An arginine stands among the largely aromatic and aliphatic side chains of a helical site on the YcxB-like protein domain-containing protein from Sulfurimonas. This protein, or possibly one domain of it, was the target for a 90-residue minibinder. All structures and binding effects described here came from computation rather than experiment.

Target sequence: MSKQIEINFIWNQELALITSKLYYDYDMRHSNKRYIGWFFVGLVQFGIVGALKHDSYGLLYASTFLVLYWYYGRWYLRKRMLLNFYKKKSPKNAHIHFIVKDDGLHGDNDLISWNDIHKVIKLDKGILIQSIQNTLFFENSAFKSSDDRMKFIEITKEKGKI

Starting binder: NILEEIVDILALIFKILKGGDSEDEEDEIIKKLEKFALKIPSAILKAMFEDYDDDDDDEDEKTLIVLLENLGILPIPEDYNEVKKFFFFQ

Co-folded model of the target and the binder:
């Protein structure tokens, strides 16, 4: 099969934020971090006992803060760090072009080898690619057709990334 | 220190689970949990708004911040630096 799959998109602060949020949500659901929230909710239970039976409210206040931090504040902190980076670097909109080959994803000036790719995650709005050096999000519109997207998914399965 | 406090709390929790049910033991675990837990919001806020390598920080707070980072409770810049390495040579 000689037809090559081409991937085109514009990389900017907006896509970087979207990519970071998608990976953050995935990681929170599929890593050891998914249990931390339950631990903090458990601390609330001890905090309630402290407040009602021991007239001690510090644990309830601290555990409530931790629950709010875990489910709301942690993403805000990560988002702030990313946006501060982009304010300092002021990156321009970059037109990114990849050609899918047998040895990896070939860009204009670089190569992302299949060996450097840890995981490919199929999502409704696109394909998330976690590599050693970066995380990429190929929106469905980055492919020329849905047929090319499906072929790309099959290639990633053949390479053992899904 | 922070690590000793964690061990003490775990020991008390385990003792209660094995059948320790006196009101004095319950009060002791609540007070120890409270003492330890009140340190965590301060460490998180300091990490959010200050350089946590500040020379003015005490050693226990620095140890707690590192522990929170290793547990994944605090995000670290290295986990997210992949975005800043991505295609900035344009």
């Amino acid at each position: 099969m000689s037809k090559q799959i081409e991937i085109n998109f514009i990389w900017n602060q907006e896509l970087a934020l979207i990519t970071s949020k998608l990976y953050y949500d995935y990681d929170m659901r599929h890593s050891n971090k998914r249990y931390i929230g339950w631990f903090f909710v458990g601390l609330v239970q001890f905090g309630i006992v402290g407040a009602l039976k021991h007239d001690s409210y510090g644990l309830l206040y601290a555990s409530t803060f931790l629950v709010l931090y875990w489910y709301y504040g942690r993403w805000y902190l990560r988002k702030r760090m990313l946006l501060n980076f982009y304010k300092k670097k002021s990156p321009k909109n970059a037109h990114i072009h990849f050609i899918v080959k047998d040895d990896g994803l070939h860009g204009d000036n670089d190569l992302i080898s299949w060996n450097d790719i840890h995981k490919v995650i199929k999502l409704d709005k696109g394909i998330l690619i976690q590599s050693i050096q970066n995380t990429l999000f190929f929106e469905n519109s980055a492919f020329k057709s849905s047929d090319d997207r499906m072929k790309f998914i099959e290639i990633t399965k053949e390479k053992g990334k899904i | 220190n922070i690590l000793e406090e964690i061990v003490d709390i775990l020991a008390l929790i385990f003792k209660i689970l094995k059948g320790g049910d006196s009101e004095d033991e319950e009060d002791e675990i609540i007070k120890k949990l409270e003492k330890f837990a009140l340190k965590i919001p301060s460490a998180i806020l300091k990490a959010m708004f200050e350089d946590y390598d500040d020379d003015d920080d005490d050693e226990d707070e620095k140890t707690l911040i590192v522990l929170l980072e290793n547990l994944g409770i605090l995000p670290i810049p290295e986990d997210y630096n992949e975005v800043k390495k991505f295609f900035f040579f344009q």

At the outset, the binder's second helix lay along the target's helices, from Lys53 and His54 past Phe46 to Phe65 and Leu77. A binder loop offered its backbone to the target's Arg74, and the binder's fourth helix and tail reached the target's strands near Trp11. Mutations are always in the binder, and each candidate was made from, and compared with, the best design up to that point, called the working design.

Ile73Val + Phe86Tyr + Phe87Tyr was predicted to be neutral. Valine, a carbon shorter than isoleucine, preserved the loop's contacts with target Ile36 and Phe40 and its backbone hydrogen bonds to Tyr69 and Arg74. The binder's Tyr86 exchanged target Asn134 for Ile96, from which the binder's Tyr87 withdrew. The starting binder remained the working design.

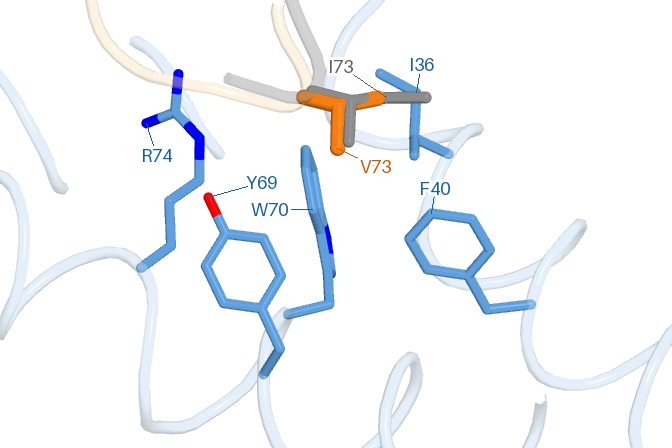
Ile73Val is shown with target Ile36, Phe40, Tyr69, Trp70 and Arg74, with the old side chain gray, the new one orange and target residues blue. Here and below, any dashes link polar atoms that lie close in one sampled model; the discussion ignores those that don't recur across predictions.

Ile73Val + Tyr80Lys + Phe86Tyr scored level with the working design and was not retained. Lysine gave up the tyrosine's contact with target Arg78, and Val73 lost target Phe40. The binder settled somewhat differently, with its Tyr86 beside target Thr19, Ser20, Leu82 and Thr135, suggesting that this end had more than one acceptable seat.

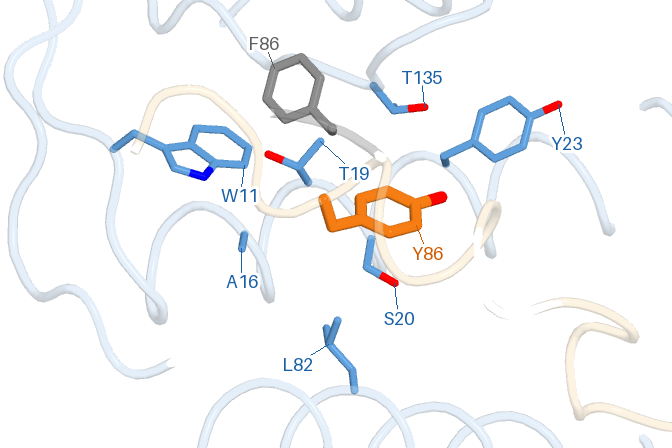
Phe86Tyr is shown near target Thr19, Ser20, Leu82 and Thr135, with the old binder superimposed on the new pose.

Gly72Pro was predicted to be strongly deleterious. The glycine's backbone had hydrogen-bonded to target Arg74, whereas the mutant could not be placed reliably on the target. Glycine can adopt backbone angles forbidden to proline, so the ring probably disrupted the turn that presented this loop to the arginine.

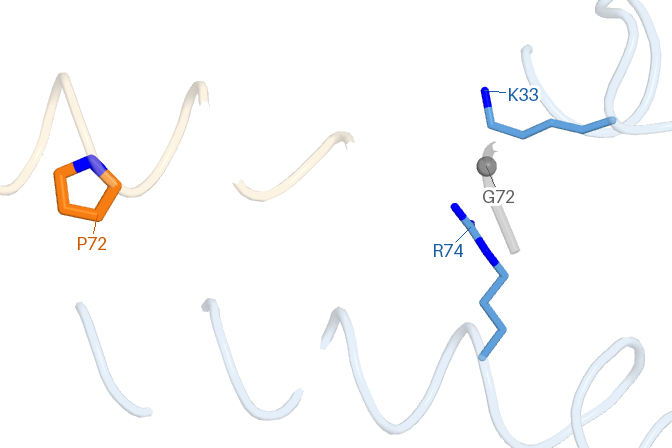
Gly72Pro is modelled onto the earlier pose beside target Lys33 and Arg74.

Leu38Ser was computed to make no appreciable difference. Leucine had rested against target Gly58, while the small, polar serine only grazed Ala62. Elsewhere, the binder's Asp79 gained salt bridges to target Arg74 and Arg78. The leucine appeared dispensable, but the working design stayed unchanged.

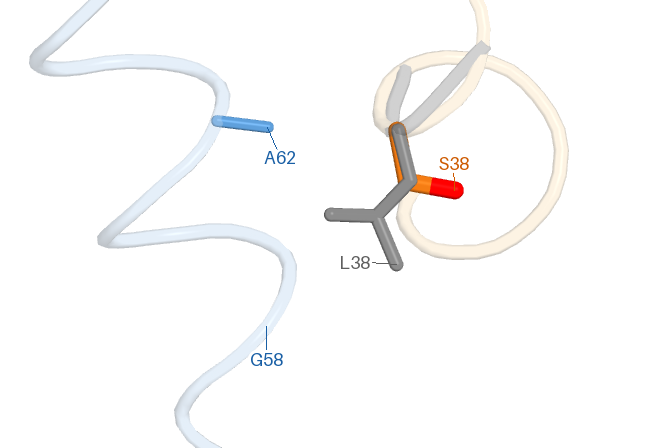
Leu38Ser is shown with target Gly58 and Ala62.

Ile30Thr + Glu34Arg + Phe49Leu scored below the working design. Ile30 had covered target Phe46, Val49 and Gly50, and Glu34 had hydrogen-bonded to Ser56 and the backbone of Gly58. Neither replacement held a lasting contact, while position 49 stayed marginal. The binder moved, and its acidic residues 26 and 27 lost their polar links to target Lys53 and His54. This end of the helix had apparently loosened, although no single mutation could be blamed.

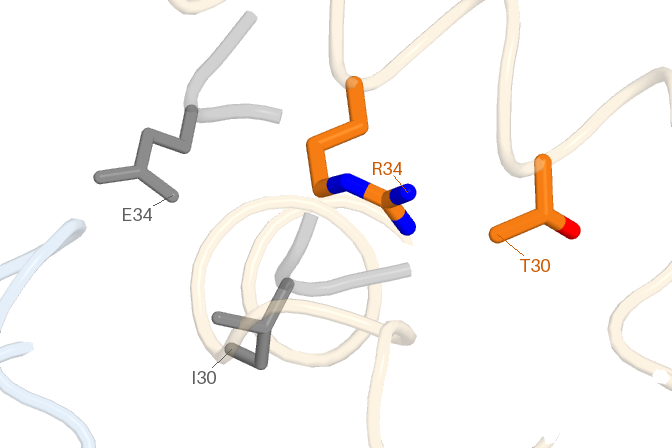
Glu34Arg and Ile30Thr are shown with the old binder superimposed on the new pose and no target residue near enough to draw.

Ile76Pro was neutral by the score and was set aside. Both residues merely brushed target Met81, and the binder's Lys85 gained a backbone hydrogen bond with target Thr135. Unlike position 72, this part of the loop accommodated proline, presumably because its backbone already suited the ring.

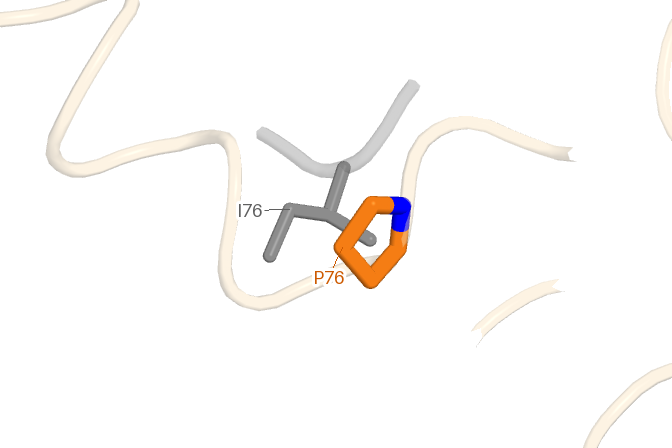
Ile76Pro is shown with no target residue close enough to draw.

Ile30Gln + Ala37Asn + Ile73Val + Lys85Arg was computed to be highly unfavorable. No dependable binding arrangement emerged, so new contacts could not be assigned. Val73 had been tolerated before, and Lys85 had no persistent partner. The likelier causes were the polar amides introduced at position 30, facing target Phe46 and Val49, and at position 37, near target Leu59 and Ala62, where nonpolar neighbors would offer few hydrogen bonds.

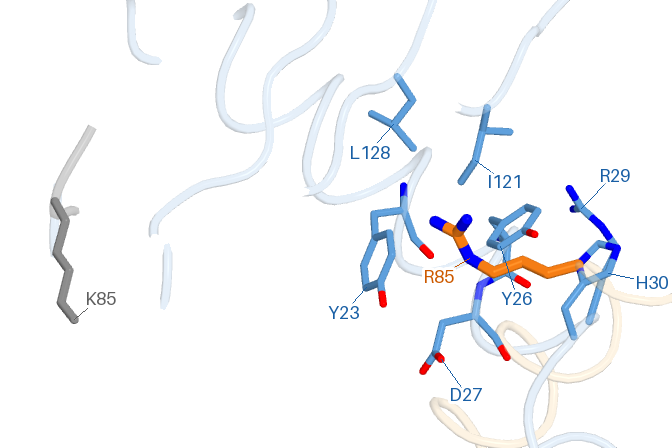
Lys85Arg is modelled onto the earlier pose near target Tyr23, Tyr26, Asp27, Arg29 and His30.

Ile13Leu + Met48Phe + Ile76Pro was predicted to be beneficial and became the working design. Phe48 kept the methionine's contact with target Leu77 and its backbone hydrogen bond to Arg80, while its broad ring also reached Tyr76. Leu13 only skimmed target Phe46, and Pro76 remained peripheral. The added aromatic packing was a plausible source of the gain, but it was not tested alone.

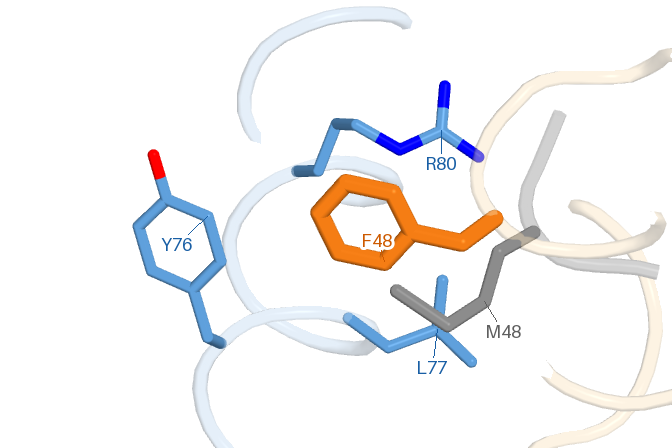
Met48Phe is shown with target Tyr76, Leu77 and Arg80.

Glu26Phe + Glu50Leu + Ile73Phe + Pro76Leu was inferior by the score. Removing the glutamates eliminated their salt bridges to target Lys53 and Arg80, although the binder's Glu23 took over the former. Phe26 found target Phe46, Phe73 added Trp70, and Leu76 contributed little. Meanwhile, the binder's Ile30 lost target Phe46 and Gly50, and its Ile44 lost Phe65. The new rings may have gained contacts at the expense of the helix's fit.

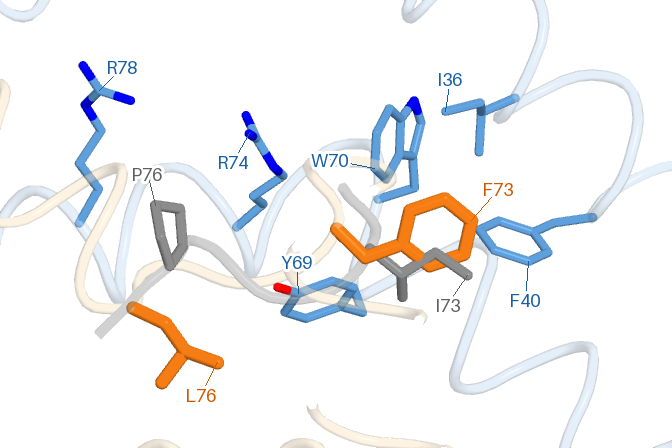
Ile73Phe and Pro76Leu are shown with target Ile36, Phe40, Tyr69, Trp70, Arg74 and Arg78.

Leu71Ile + Phe86Met + Gln90Asn scored about the same as the working design, which was kept. The binder's Phe86, by now seated against target Thr19, Ser20, Tyr23 and Thr135, gave way to a methionine that retained Tyr23 and Thr135. Positions 71 and 90 made only glancing contact. A flexible nonpolar chain thus seemed an adequate substitute for the ring.

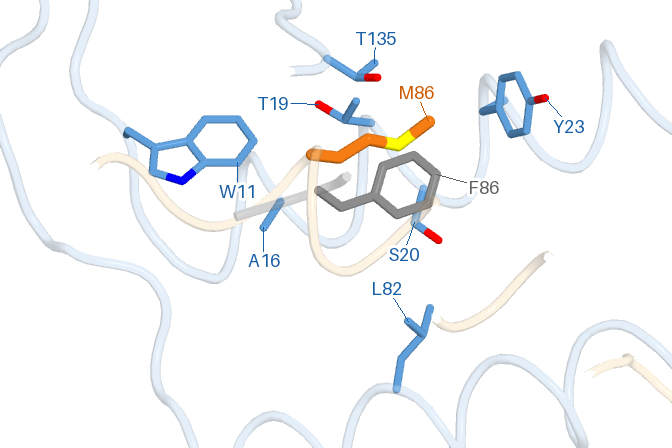
Phe86Met is shown with target Thr19, Ser20, Tyr23 and Thr135.

Leu71Phe + Gly72Ile + Glu78Pro scored far below the working design. The binder adopted a different pose, in which Ile72 had lost the backbone hydrogen bond to target Arg74 and Phe71 had no stable partner. Glu78 had hydrogen-bonded to the backbone of target Phe85, whereas Pro78 lay against Trp11. Branched isoleucine, like proline, may have been unable to make the glycine's turn, though the other mutations could have contributed.

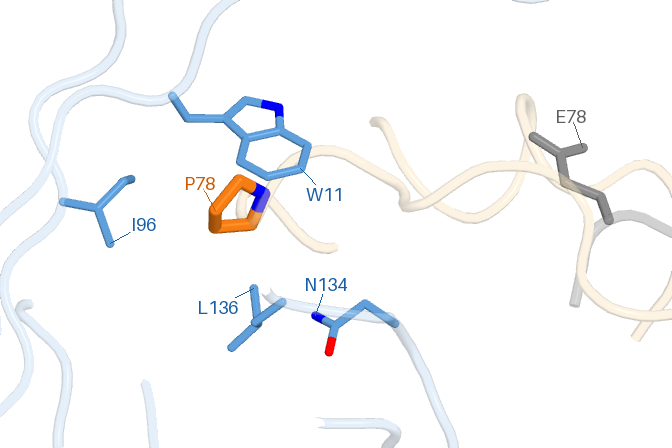
Glu78Pro is shown near target Trp11, Ile96, Asn134 and Leu136, with the old binder superimposed on the new pose.

Glu23Arg + Ile40Leu + Phe48Ile + Phe87Glu was predicted to be neutral and was not adopted. Arg23 hydrogen-bonded to the backbone of target Lys53 and leaned against His54, while Leu40 preserved the contact with target Leu66. Ile48 kept target Leu77 but lost Tyr76 and Arg80, and Glu87 kept target Phe85 but lost Tyr86. Gains and losses may have offset one another.

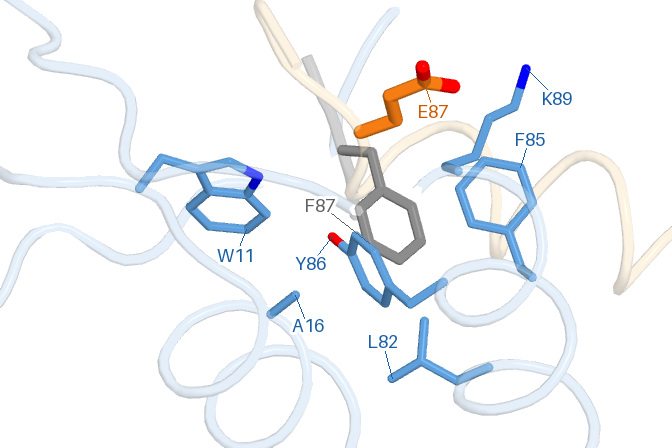
Phe87Glu is shown with target Trp11, Leu82, Phe85, Tyr86 and Lys89.

Ile30Leu + Leu33Lys + Pro75Met + Phe86Leu was markedly inferior by the score. The complex could not be modelled with confidence. Leu33 had lain against target Phe46 and Leu59, a costly place to bury a lysine's charge, and Pro75 had fitted among target Arg74, Leu77, Arg78 and Met81. Either loss could explain the result, and the changes of shape at positions 30 and 86 could not be excluded.

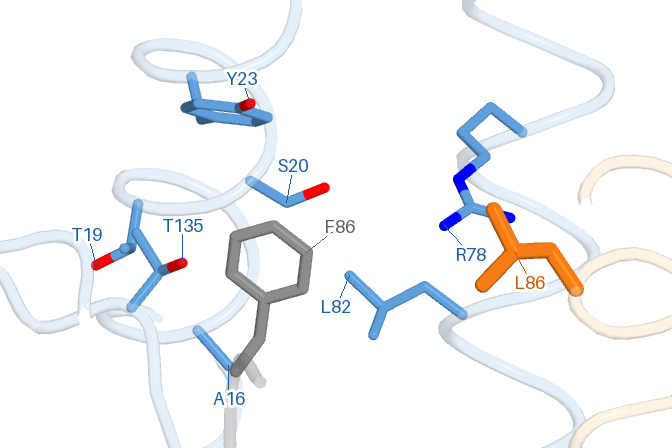
Phe86Leu is modelled onto the earlier pose near target Thr19, Ser20, Tyr23 and Thr135.

Pro41Glu was computed to be favorable and was carried into the working design. Glutamate retained the proline's contact with target Phe65 but lost Ala62. Elsewhere, the binder's Leu33 reached target Leu43 and its Ile73 reached Trp70, while its Glu34 lost its hydrogen bonds to Ser56 and Gly58. These mixed changes did not explain the gain. Proline lacks the amide hydrogen used in helical hydrogen bonding, so its removal may have let the second helix form more regularly.

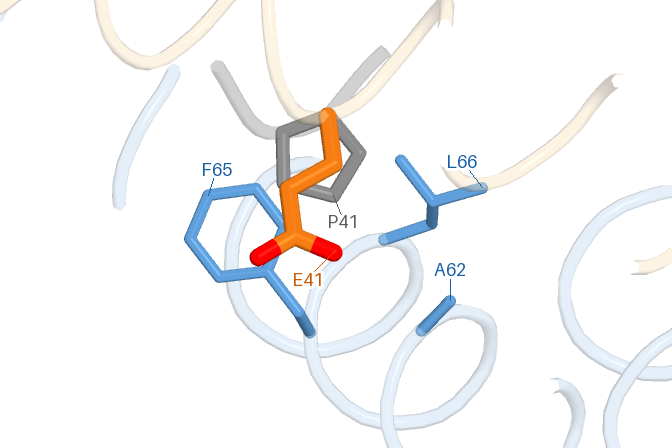
Pro41Glu is shown with target Ala62, Phe65 and Leu66.

Glu50Asp + Glu82Gly + Phe87Tyr left the score essentially unchanged and was passed over. The shorter Asp50 still formed a salt bridge with target Arg80, and position 82 remained marginal. Tyr87 largely withdrew from the target surface around Phe85, Tyr86, Lys89 and Pro91. As the binder repositioned, its Lys85 paired with target Asp110, perhaps compensating.

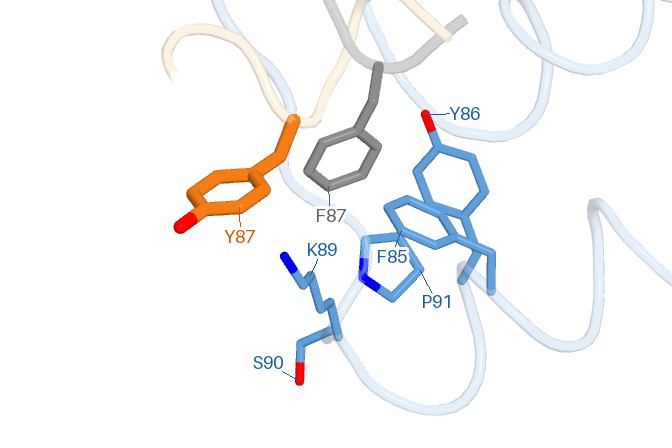
Phe87Tyr is shown with target Phe85, Tyr86, Lys89, Ser90 and Pro91.

Glu23Asp was computed to be neutral, leaving the working design as it was. Both acids sat at the fringe of target Lys53 and His54, where shortening the side chain while keeping its charge would be expected to matter little.

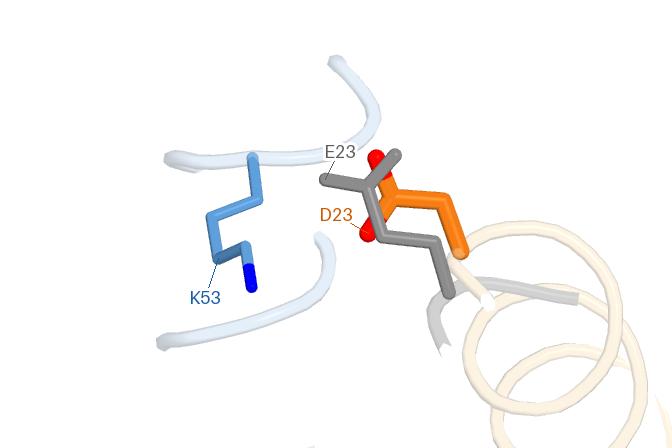
Glu23Asp is shown beside target Lys53.

Glu26Leu + Glu41Val + Phe48Tyr + Ile73Val scored above the working design and replaced it. Leu26 traded polar links to target Lys53 and His54 for nonpolar contact with Phe46. Val41 touched target Ala62 and Leu66 as well as Phe65, a better chemical match for that greasy patch than glutamate. Tyr48 left target Tyr76 and Arg80 but kept Leu77 and gained a hydrogen bond and packing with Tyr69. Val73 lost target Ile36 while holding Phe40 and Trp70. The binder's Glu50 also lost its salt bridge to target Arg80, and its Glu82 gained one with Arg78. The credit belonged to the set as a whole.

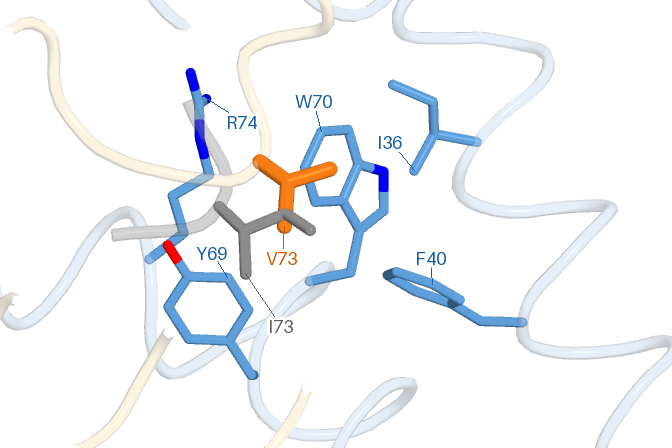
Ile73Val is shown with target Ile36, Phe40, Tyr69, Trp70 and Arg74.

Glu34Asp + Lys85Asn + Phe86Leu + Phe88Val was predicted to be neutral and was not carried forward. Asp34 stayed against target Gly58 and Leu59, adding a hydrogen bond to the latter's backbone, and Asn85 preserved the backbone pairing with target Thr135. Val88 relinquished target Trp11, Ile96 and Leu136, but Leu86 reached Trp11, which may have partly covered the loss.

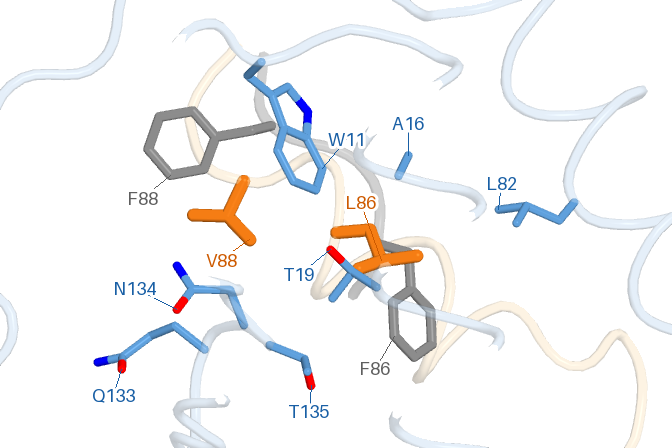
Phe86Leu and Phe88Val are shown with target Trp11, Thr19, Gln133, Asn134 and Thr135.

The best design overall therefore carried Ile13Leu + Glu26Leu + Pro41Val + Met48Tyr + Ile73Val + Ile76Pro. It scored far above the starting binder, and its interface was predicted with confidence.

Final binder: NILEEIVDILALLFKILKGGDSEDELDEIIKKLEKFALKIVSAILKAYFEDYDDDDDDEDEKTLIVLLENLGVLPPPEDYNEVKKFFFFQ

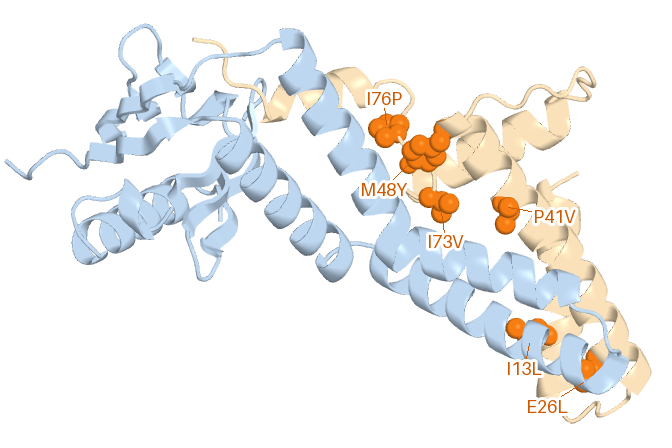
The final complex is shown with the target pale blue, the binder pale orange and side chains that differ from the start as orange spheres.

The predictions favored a continuous nonpolar face on the binder's second helix. Leu26, Ile29, Ile30 and Leu33 covered the target around Phe46, while Ile40, Val41, Ile44 and Leu45 covered Phe65 and Leu66. Position 41 did better without proline, and the best design placed a compact hydrophobic residue there. An aromatic residue at position 48, beside target Leu77, accompanied gains, with tyrosine also able to hydrogen-bond to Tyr69. At the polar rim, the binder's Glu23 and Asp27 complemented target Lys53, and its Glu82 paired with Arg78.

In the loop, the predictions favored glycine at position 72, with its backbone presented to target Arg74, followed by valine or isoleucine against Phe40. The binder's tail paired its backbone with target Thr135 and laid phenylalanines 86 to 88 across the surface around Thr19, Phe85 and Trp11, but it tolerated considerable substitution. The clearest change to avoid was replacing Gly72. Replacing Ile30, putting a charge at position 33 or removing Pro75 also looked risky, although each was seen only in combination with other mutations.